# Shaping a minibinder against SAC3 family protein C

This site posed a mixed chemical problem. Its helices presented leucine, methionine and aromatic side chains, interspersed with arginines, lysines and glutamates. A binder had to shield the greasy surface from water without burying a charge that had no partner.

The target was SAC3 family protein C isoform X2 from Diptera, possibly a single domain of it: MSGFVKGVCEDLCPANEAKLRIKEKLLHYFEYKNGQKHVSGKLVKCFSRSAADKKIPRPQDMRTEACLQRCVEYLLKDIVLDTRKPFNIVYDFIFDRLRSVRQEIVMQDYNAGQTIKLMEPMIMFLCYSRYRLCEEAIDNFDPKICEQHLQECLKRALVCYDEIDIKKMNLLEIRRRIFVESLYQMFNLGSPEAMKRCFTLDDDIKSPICVGI

The starting design was a three-helix minibinder of 67 residues: MKELKEKAINALVEFLDAMDDDDEVTKEELVKFAIALVTGDGDTTPEERKVYDKYFRKVLKDLFSDN

In silico complex, binder last:
């Protein structure tokens, strides 16, 4: 069967990956129970280049939309607050695991609405992380890599926003879109593409962002 | 470029201020937060980042709300 396959895994890490990673001793500190060595806790599916290259992903190896939402919330509500390790370590873990979520958004062919709901918190995390890690040495945090992924997320979000009928967006969704569109404009000041977008946006989005441009 | 960046920051501050319905964060703190988001720069000592961490969590809490 060709085409996209919807995931059915309700665990943050599919069983086959979890079993392999436990066997290979590839658990992260945050995946052990309370940091206790050799006691597995809550595993989260990793970003995988080999998984991205597979022709036939199995439904049980991919997570449901509800699971992906729980994953992003777990990472950005619970793990982000962990102080047992320096924040660059926390960031690296979250960055990898969010990249795995982004991988599944593509593999499962999520629509614009599904995509932005997952993507908007990631954008905020990347923006905050640039500030939070700005005093780190380049070996611990490369701001250019973070900025590259932030730009990718912003551009993907803009594509999604263009697919959504603005008249069907509620007030909260419009405010969130204005936030993301504003970030795009600020990171791309002087870009011909950003200038063009500023002039072509719907007045309800454009007015808060583009006044004075 | 500098003037356009300042205008974009001010627009972002107005958006963020509209989200602060319980007065936990002052306008000046929102400006510092918006500048940090845009520049990726600032003082990250625990005391100096206290308001940035609080507002980051507030924005994320809003983004996870399903209404």
């Amino acid at each position: 069967m060709s085409g996209f396959v919807k995931g059915v895994c309700e665990d943050l890490c599919p069983a086959n990956e979890a079993k392999l990673r436990i066997k290979e001793k590839l658990l992260h500190y945050f995946e052990y129970k309370n940091g206790q060595k050799h006691v597995s806790g809550k595993l989260v599916k990793c970003f995988s280049r080999s998984a991205a290259d597979k022709k036939i992903p199995r439904p049980q190896d991919m997570r449901t939309e509800a699971c992906l939402q729980r994953c992003v919330e777990y990472l950005l509500k619970d793990i982000v607050l962990d102080t047992r390790k320096p924040f660059n370590i926390v960031y690296d873990f979250i960055f990898d695991r969010l990249r795995s979520v982004r991988q599944e958004i593509v593999m499962q062919d999520y629509n614009a609405g599904q995509t932005i709901k997952l993507m908007e918190p990631m954008i905020m995390f990347l923006c905050y992380s640039r500030y939070r890690l700005c005093e780190e040495a380049i070996d611990n945090f490369d701001p250019k890599i973070c900025e590259q992924h932030l730009q990718e997320c912003l551009k993907r979000a803009l594509v999604c926003y263009d697919e959504i009928d603005i008249k069907k967006m509620n007030l909260l969704e419009i405010r969130r879109r204005i936030f993301v569109e504003s970030l795009y404009q600020m990171f791309n000041l002087g870009s011909p593409e950003a200038m063009k977008r500023c002039f072509t946006l719907d007045d309800d989005i454009k007015s808060p962002i583009c006044v004075g441009i | 470029m500098k003037e356009l960046k300042e205008k974009a920051i001010n627009a972002l501050v107005e958006f963020l201020d509209a989200m602060d319905d319980d007065d936990e964060v002052t306008k000046e703190e929102l400006v510092k937060f918006a500048i940090a988001l845009v520049t990726g720069d600032g003082d990250t000592t625990p005391e100096e980042r206290k308001v940035y961490d609080k507002y980051f969590r507030k924005v994320l809490k809003d983004l996870f709300s399903d209404n």

Every structure and outcome here reflects a computational model's view of the interface, and none was measured in a laboratory. At each step a script mutated the best design so far, called the template. Residues numbered up to 67 in this account are the binder's, and all higher numbers are the target's.

## Step 1: F33Y/L37H/D62N

When F33Y/L37H/D62N was introduced into the starting design, predicted binding declined sharply. In helix 2, Phe33 and Leu37 had rested against target Met124, with Leu37 also reaching Cys127, while Asp62 in helix 3 had paired with Arg176. The variant could not be placed reliably. Added polarity beside Met124 was a plausible cause, and the starting design remained the template.

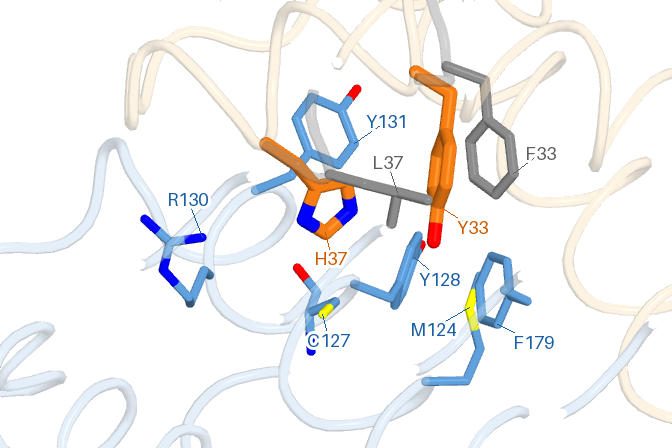
L37H and F33Y laid onto the earlier pose near target Met124, Cys127 and Arg130, with old side chains gray, new ones orange and target residues blue. The close-ups each come from a single predicted structure, whose polar contacts are dashed; only those that persist from model to model count as bonds in the text.

## Step 2: I9V/R57P/L63Q

Computed affinity following I9V/R57P/L63Q fell far below the template's. Ile9 in helix 1 had touched target Met186, and in helix 3 Arg57 had met Leu81 while Leu63 lay against Glu120, Pro121 and Arg176. No dependable pose emerged. Proline may have disrupted the helix, and glutamine may have suited the leucine's niche poorly.

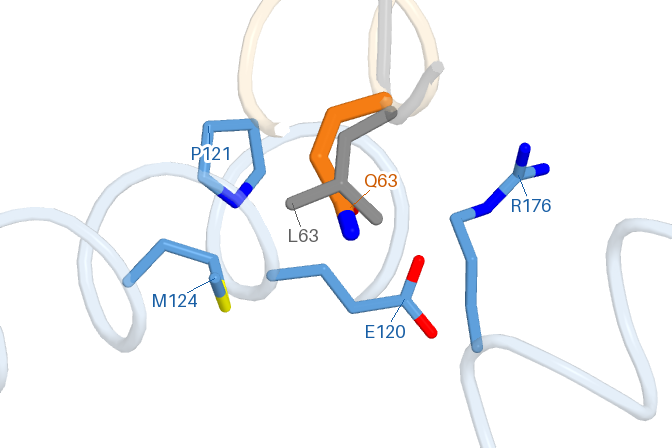
L63Q beside target Glu120, Pro121, Met124 and Arg176.

## Step 3: F15L/G40A/R49K

The binder carrying F15L/G40A/R49K underperformed the template in predicted binding. Phe15 in helix 1 had spanned target Arg175, Arg176 and Phe179, whereas leucine reached only Phe179. Ala40 settled against Arg130 and Tyr131, and Lys49 paired with Glu135, but nearby backbone hydrogen bonds from Thr39 and Asp43 disappeared. In this arrangement the losses apparently outweighed the gains.

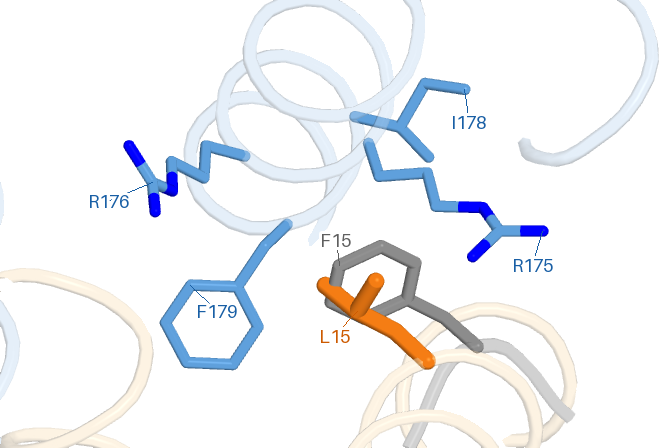
F15L beside target Arg175, Arg176 and Phe179.

## Step 4: F15L/D41N/F64L

With F15L/D41N/F64L in the template, modelled binding declined. Leu15 again reached only target Phe179, and loop residue 41 stayed peripheral. At the end of helix 3, Phe64 had nestled among Val72, Glu73, Leu76, Lys77 and Pro121. Leucine lost Val72 and Leu76, suggesting an underfilled pocket.

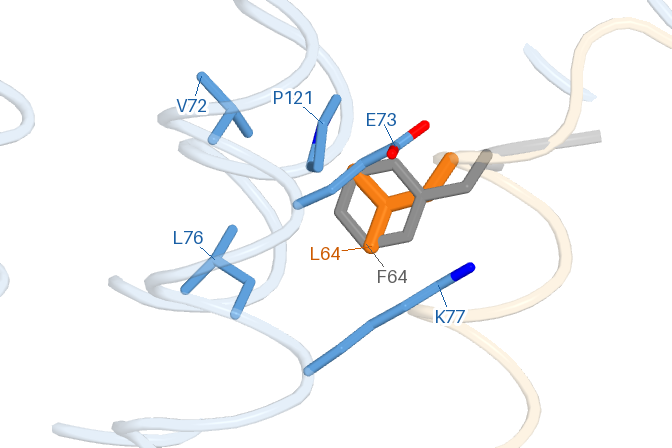
F64L among target Val72, Glu73, Leu76, Lys77 and Pro121.

## Step 5: D43W/T44L/S65Q

Predicted affinity after D43W/T44L/S65Q decreased greatly relative to the template. These loop residues had all made hydrogen bonds: Asp43 through the backbone to target Tyr131, Thr44 to Glu135, and Ser65 to Arg176. The variant's position was uncertain, but lost hydroxyls and added bulk could have disturbed these polar contacts.

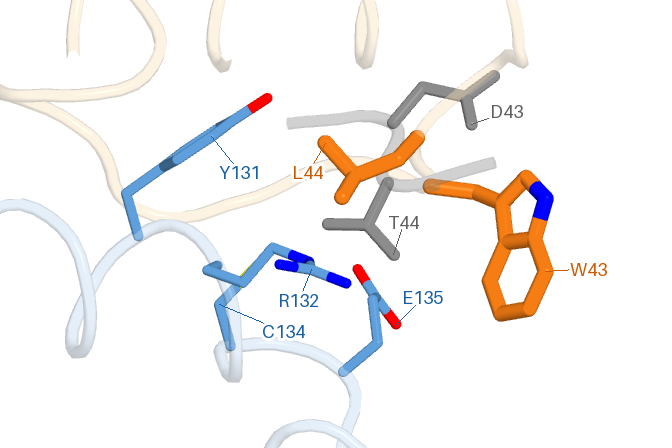
T44L and D43W near target Tyr131, Arg132 and Glu135.

## Step 6: A8Q/R57K/F64S

The A8Q/R57K/F64S variant was predicted to bind less well than the template. Gln8 and Lys57 kept their predecessors' partners, target Met186 and Leu81, but Ser64 retained only Glu73. As in step 4, removing the ring probably cost hydrophobic burial, since a small hydroxyl cannot cover the same surface.

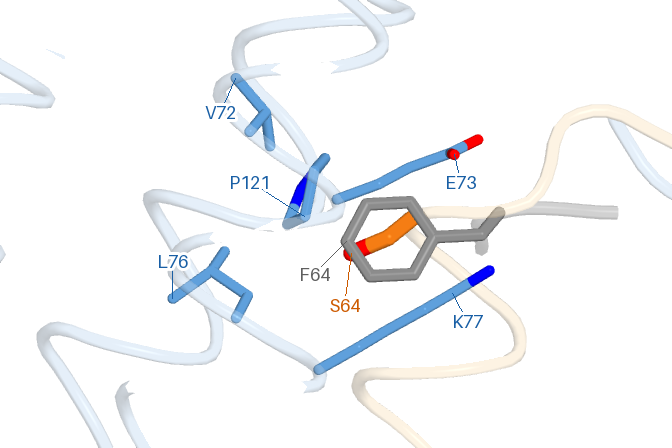
F64S among target Val72, Glu73, Leu76, Lys77 and Pro121.

## Step 7: L4F/R49D/L60S

When L4F/R49D/L60S entered the template, computed binding dropped steeply. Leu4 had touched target Leu189, Arg49 had lain along Tyr131 and Arg132, and Leu60 in helix 3 had bridged Leu76, Pro121 and Met124. Serine seemed a poor substitute on that nonpolar patch, though without a trustworthy pose this remained conjecture.

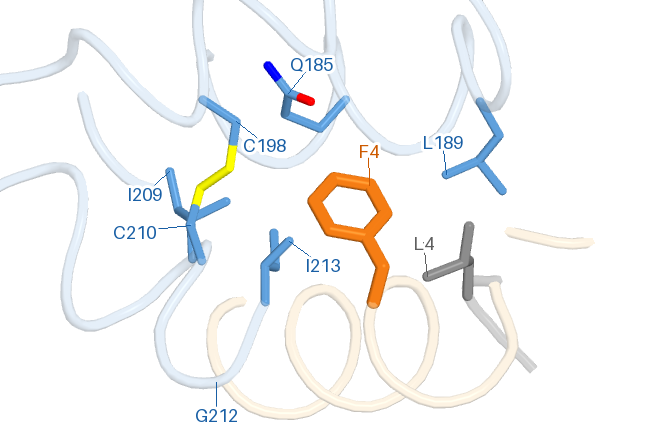
L4F near target Gln185, Leu189 and Ile209.

## Step 8: L4F/D41E/D43Y

Against the template, expected affinity following L4F/D41E/D43Y was much lower. Phe4 still met target Leu189, and Glu41 remained marginal. Tyr43 leaned on Tyr131 in place of the earlier backbone hydrogen bond, while Thr44 lost its Arg132 contact and a hydrogen bond to Glu135. A disturbed loop may have contributed, but these modest changes hardly explained so large a drop.

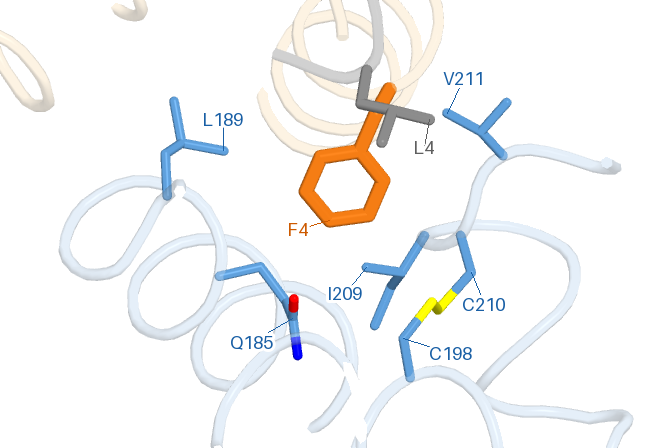
L4F near target Gln185, Leu189 and Ile209, with the old binder laid onto the new pose.

## Step 9: A18G/F56Y/D66E

The binder bearing A18G/F56Y/D66E roughly matched the template in predicted binding. Positions 18 and 66 had only grazed the target. In helix 3, Tyr56 kept the phenylalanine's contacts with Val80, Met124 and Tyr128, lost Phe125, and hydrogen-bonded to the Leu76 backbone. Preserving the ring probably made the exchange tolerable, but the mutations were not carried forward.

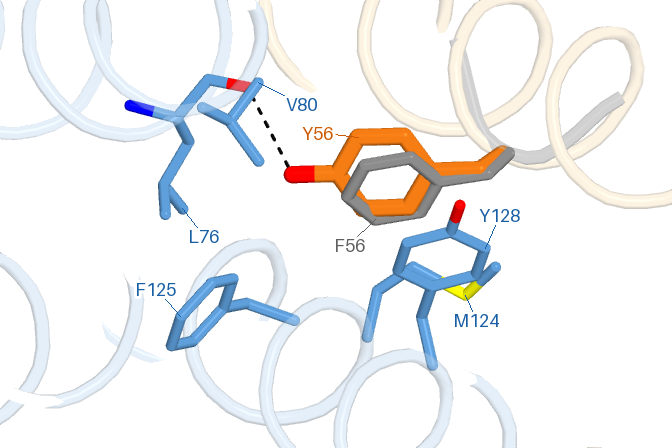
F56Y among target Leu76, Val80, Met124, Phe125 and Tyr128.

## Step 10: T44A/R49K/Y52E

On introducing T44A/R49K/Y52E, modelled binding fell far below the template's. Thr44, Arg49 and Tyr52 had all gathered around target Tyr131. No reliable complex was obtained. Alanine could not supply threonine's hydroxyl, and glutamate put a charge where a ring had been, so either might have loosened that cluster.

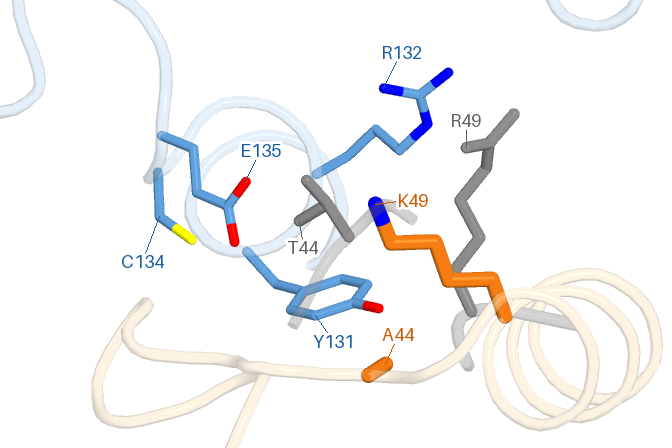
T44A and R49K laid onto the earlier pose near target Tyr131, Arg132 and Glu135.

## Step 11: T44N/R57E/D62L

Predicted affinity following T44N/R57E/D62L increased over the template's. Asn44 gave up threonine's hydrogen bonds to target Glu135 for one to the Tyr131 backbone, and lay against Tyr131, Cys134 and Glu135. Glu57 still touched Leu81. Leu62 lost the Arg176 salt bridge but kept the backbone hydrogen bond, and elsewhere Phe33 and Tyr52 gained contact with Tyr128. Better seating around the target's tyrosines may have helped, although no mutation could be credited alone. This variant became the template.

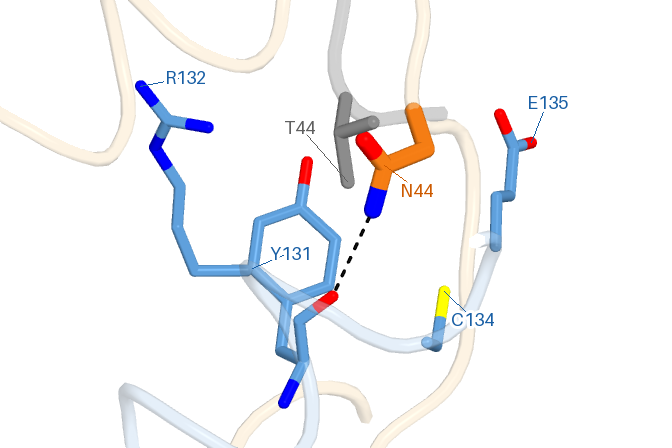
T44N beside target Tyr131, Cys134 and Glu135.

## Step 12: D43G/E57D/L62F

The D43G/E57D/L62F variant fell far short of the new template in computed binding. Gly43 preserved the backbone bond to target Tyr131, but the shorter Asp57 no longer held Leu81. Phe62 spread over Arg175, Arg176 and Phe179 while losing its backbone bond to Arg176. Helix 1 also lost contacts with Met186 and Val211, so local gains may have come at the expense of overall fit.

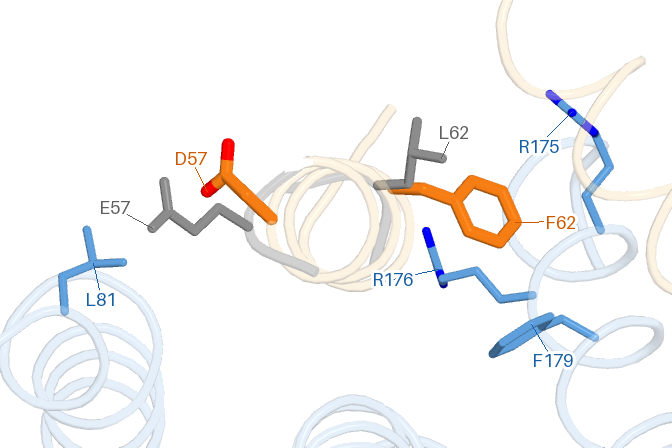
L62F and E57D with target Leu81, Arg175, Arg176 and Phe179.

## Step 13: G42L/Y52I/V59I

When G42L/Y52I/V59I was made in the template, predicted binding weakened severely. Leu42 in the loop reached target Tyr131, and Ile59 added Phe179 to its Met124 contact. Ile52, however, lost the tyrosine's contact with Tyr128, and Lys5 and Ile9 left Met186. A branched side chain perhaps fitted the target's tyrosines less well than a flat ring.

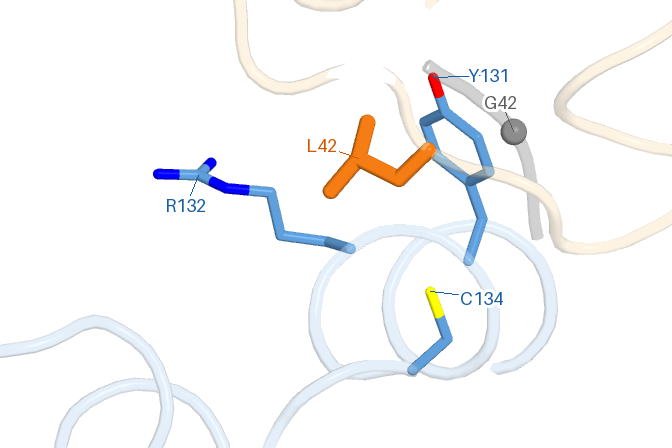
G42L near target Tyr131, Arg132 and Cys134.

## Step 14: R49E/D53T/L63Q

Modelled affinity after R49E/D53T/L63Q decreased sharply from the template's. Glu49 replaced a like-charge encounter with target Arg132 by a salt bridge, but Thr53 surrendered the bridge that aspartate had made to the same arginine. Gln63 bonded to the Glu120 backbone while losing Met124 and Phe179. The likeliest reading was that an ion pair had merely moved while hydrophobic contact was lost.

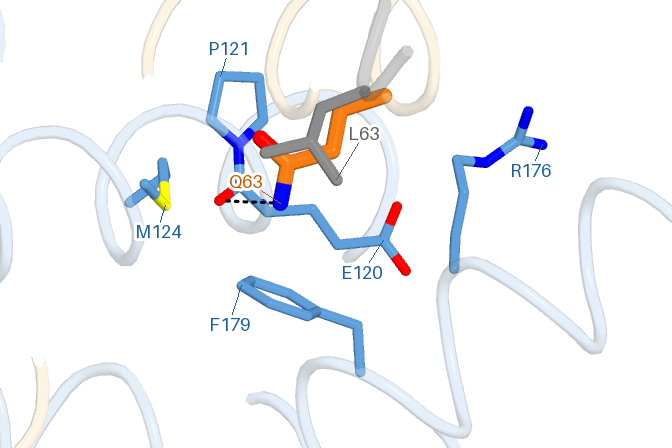
L63Q among target Glu120, Pro121, Met124, Arg176 and Phe179.

## Step 15: K5L/V38L/L63N

Carrying K5L/V38L/L63N, the binder greatly underperformed the template in predicted binding. Leu5 lost target Met186 and only brushed Leu189, while Leu38 kept Met186 but lost the backbone bond to Arg130. Asn63 withdrew from Glu120, Met124 and Phe179, again suggesting that an amide could not stand in for this leucine.

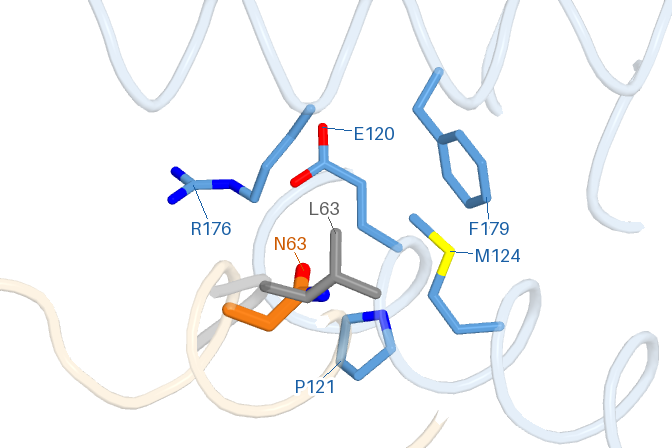
L63N among target Glu120, Pro121, Met124, Arg176 and Phe179.

## Step 16: A11R/D41H/F64I

Once A11R/D41H/F64I was introduced into the template, computed binding declined steeply. Arg11 in helix 1 touched target Val211 instead of Ile209, and His41 stayed at the fringe. Ile64 lost Val72 and Leu76, just as leucine and serine had. The pocket seemed to need the ring's reach, though the bulky arginine could also have contributed.

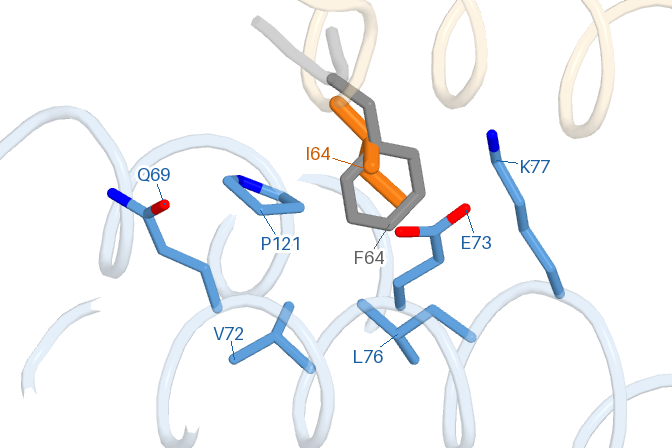
F64I among target Val72, Glu73, Leu76, Lys77 and Pro121.

## Step 17: E14D/F56K/L62M

Expected affinity following E14D/F56K/L62M was far lower than the template's. Glu14 had scarcely met target Arg175, and Leu62 had held Arg176 through a backbone bond, but Phe56 had been surrounded by Val80, Met124, Phe125 and Tyr128. The variant found no convincing placement, plausibly because lysine's charge is costly to bury in such a pocket.

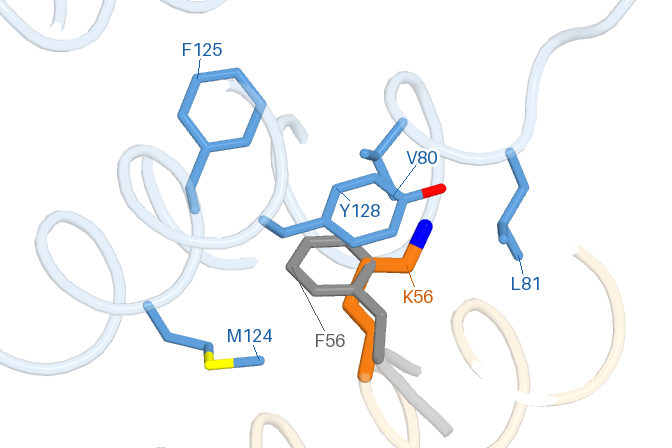
F56K among target Val80, Met124, Phe125 and Tyr128.

## Step 18: F15K/K27D/E47K

The binder with F15K/K27D/E47K outperformed the template in predicted binding. The pose shifted: Lys15 kept none of the phenylalanine's contacts, and Lys5 and Lys7 also released the target. In helix 2, previously unengaged position 27 now offered an aspartate that paired with target Arg175 and touched Pro208. Glu24 also paired with Arg175, and Leu30 covered Arg175 and Phe179, taking over former partners of Phe15. Residue 47 made no lasting contact before or after.

Charge complementarity and replacement packing probably supported the new pose, though the mutations were not tested separately. All three were kept.

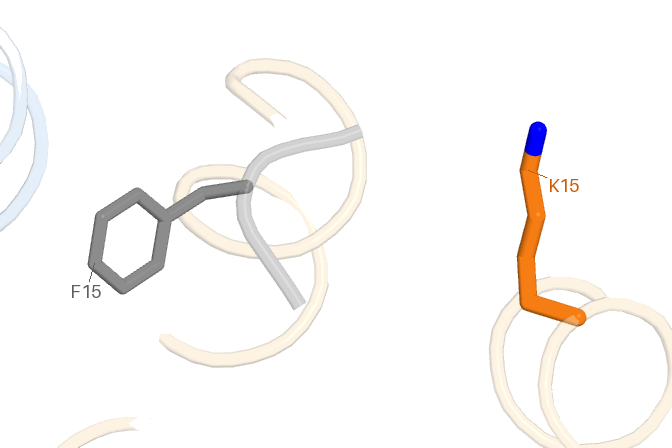
F15K with the old binder laid onto the new pose and no target residue near enough to draw.

## What the target wants from a binder

The best design came from step 18 and combined F15K/K27D/T44N/E47K/R57E/D62L. It was predicted to bind far better than the start, through a confidently modelled interface.

Its sequence was: MKELKEKAINALVEKLDAMDDDDEVTDEELVKFAIALVTGDGDNTPKERKVYDKYFEKVLKLLFSDN

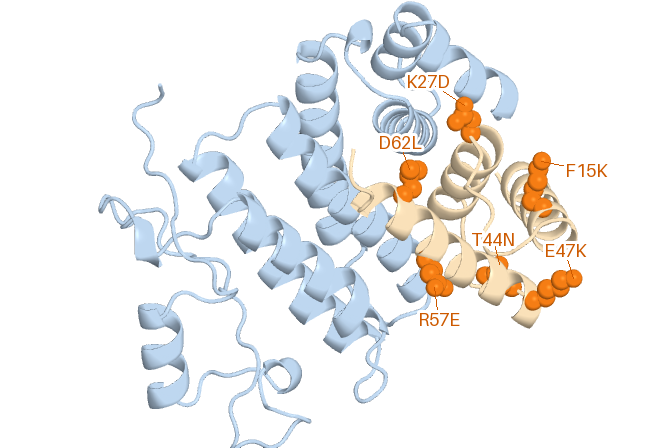
The final complex, with the target pale blue, the binder pale orange and side chains that differ from the start as orange spheres.

The predictions favored an interface carried by binder helices 2 and 3. On helix 3, they favored an aromatic ring at 56 against target Val80, Met124 and Tyr128, leucines at 60 and 63 around Met124, and phenylalanine at 64 reaching Val72 and Leu76. On helix 2, nonpolar Leu30, Phe33, Ala34 and Leu37 gathered around target Phe179, while Ile35 and Val38 covered Met186.

At the rim, the favored design placed acidic residues 24 and 27 beside target Arg175, Tyr52 against Tyr131 and Asp53 within hydrogen-bonding reach of Tyr128. Backbone bonds tied positions 62 and 65 to Arg176. The charge at 62 was dispensable, as was the ring at 15 once Leu30 covered Phe179.

The predictions disfavored variants with a charge at 56, polar side chains at 37, 60 or 63, smaller residues at 64, or proline within helix 3. Because every step changed several residues together, these preferences remain inferences, best supported at 63 and 64, where different substitutions repeatedly pointed the same way.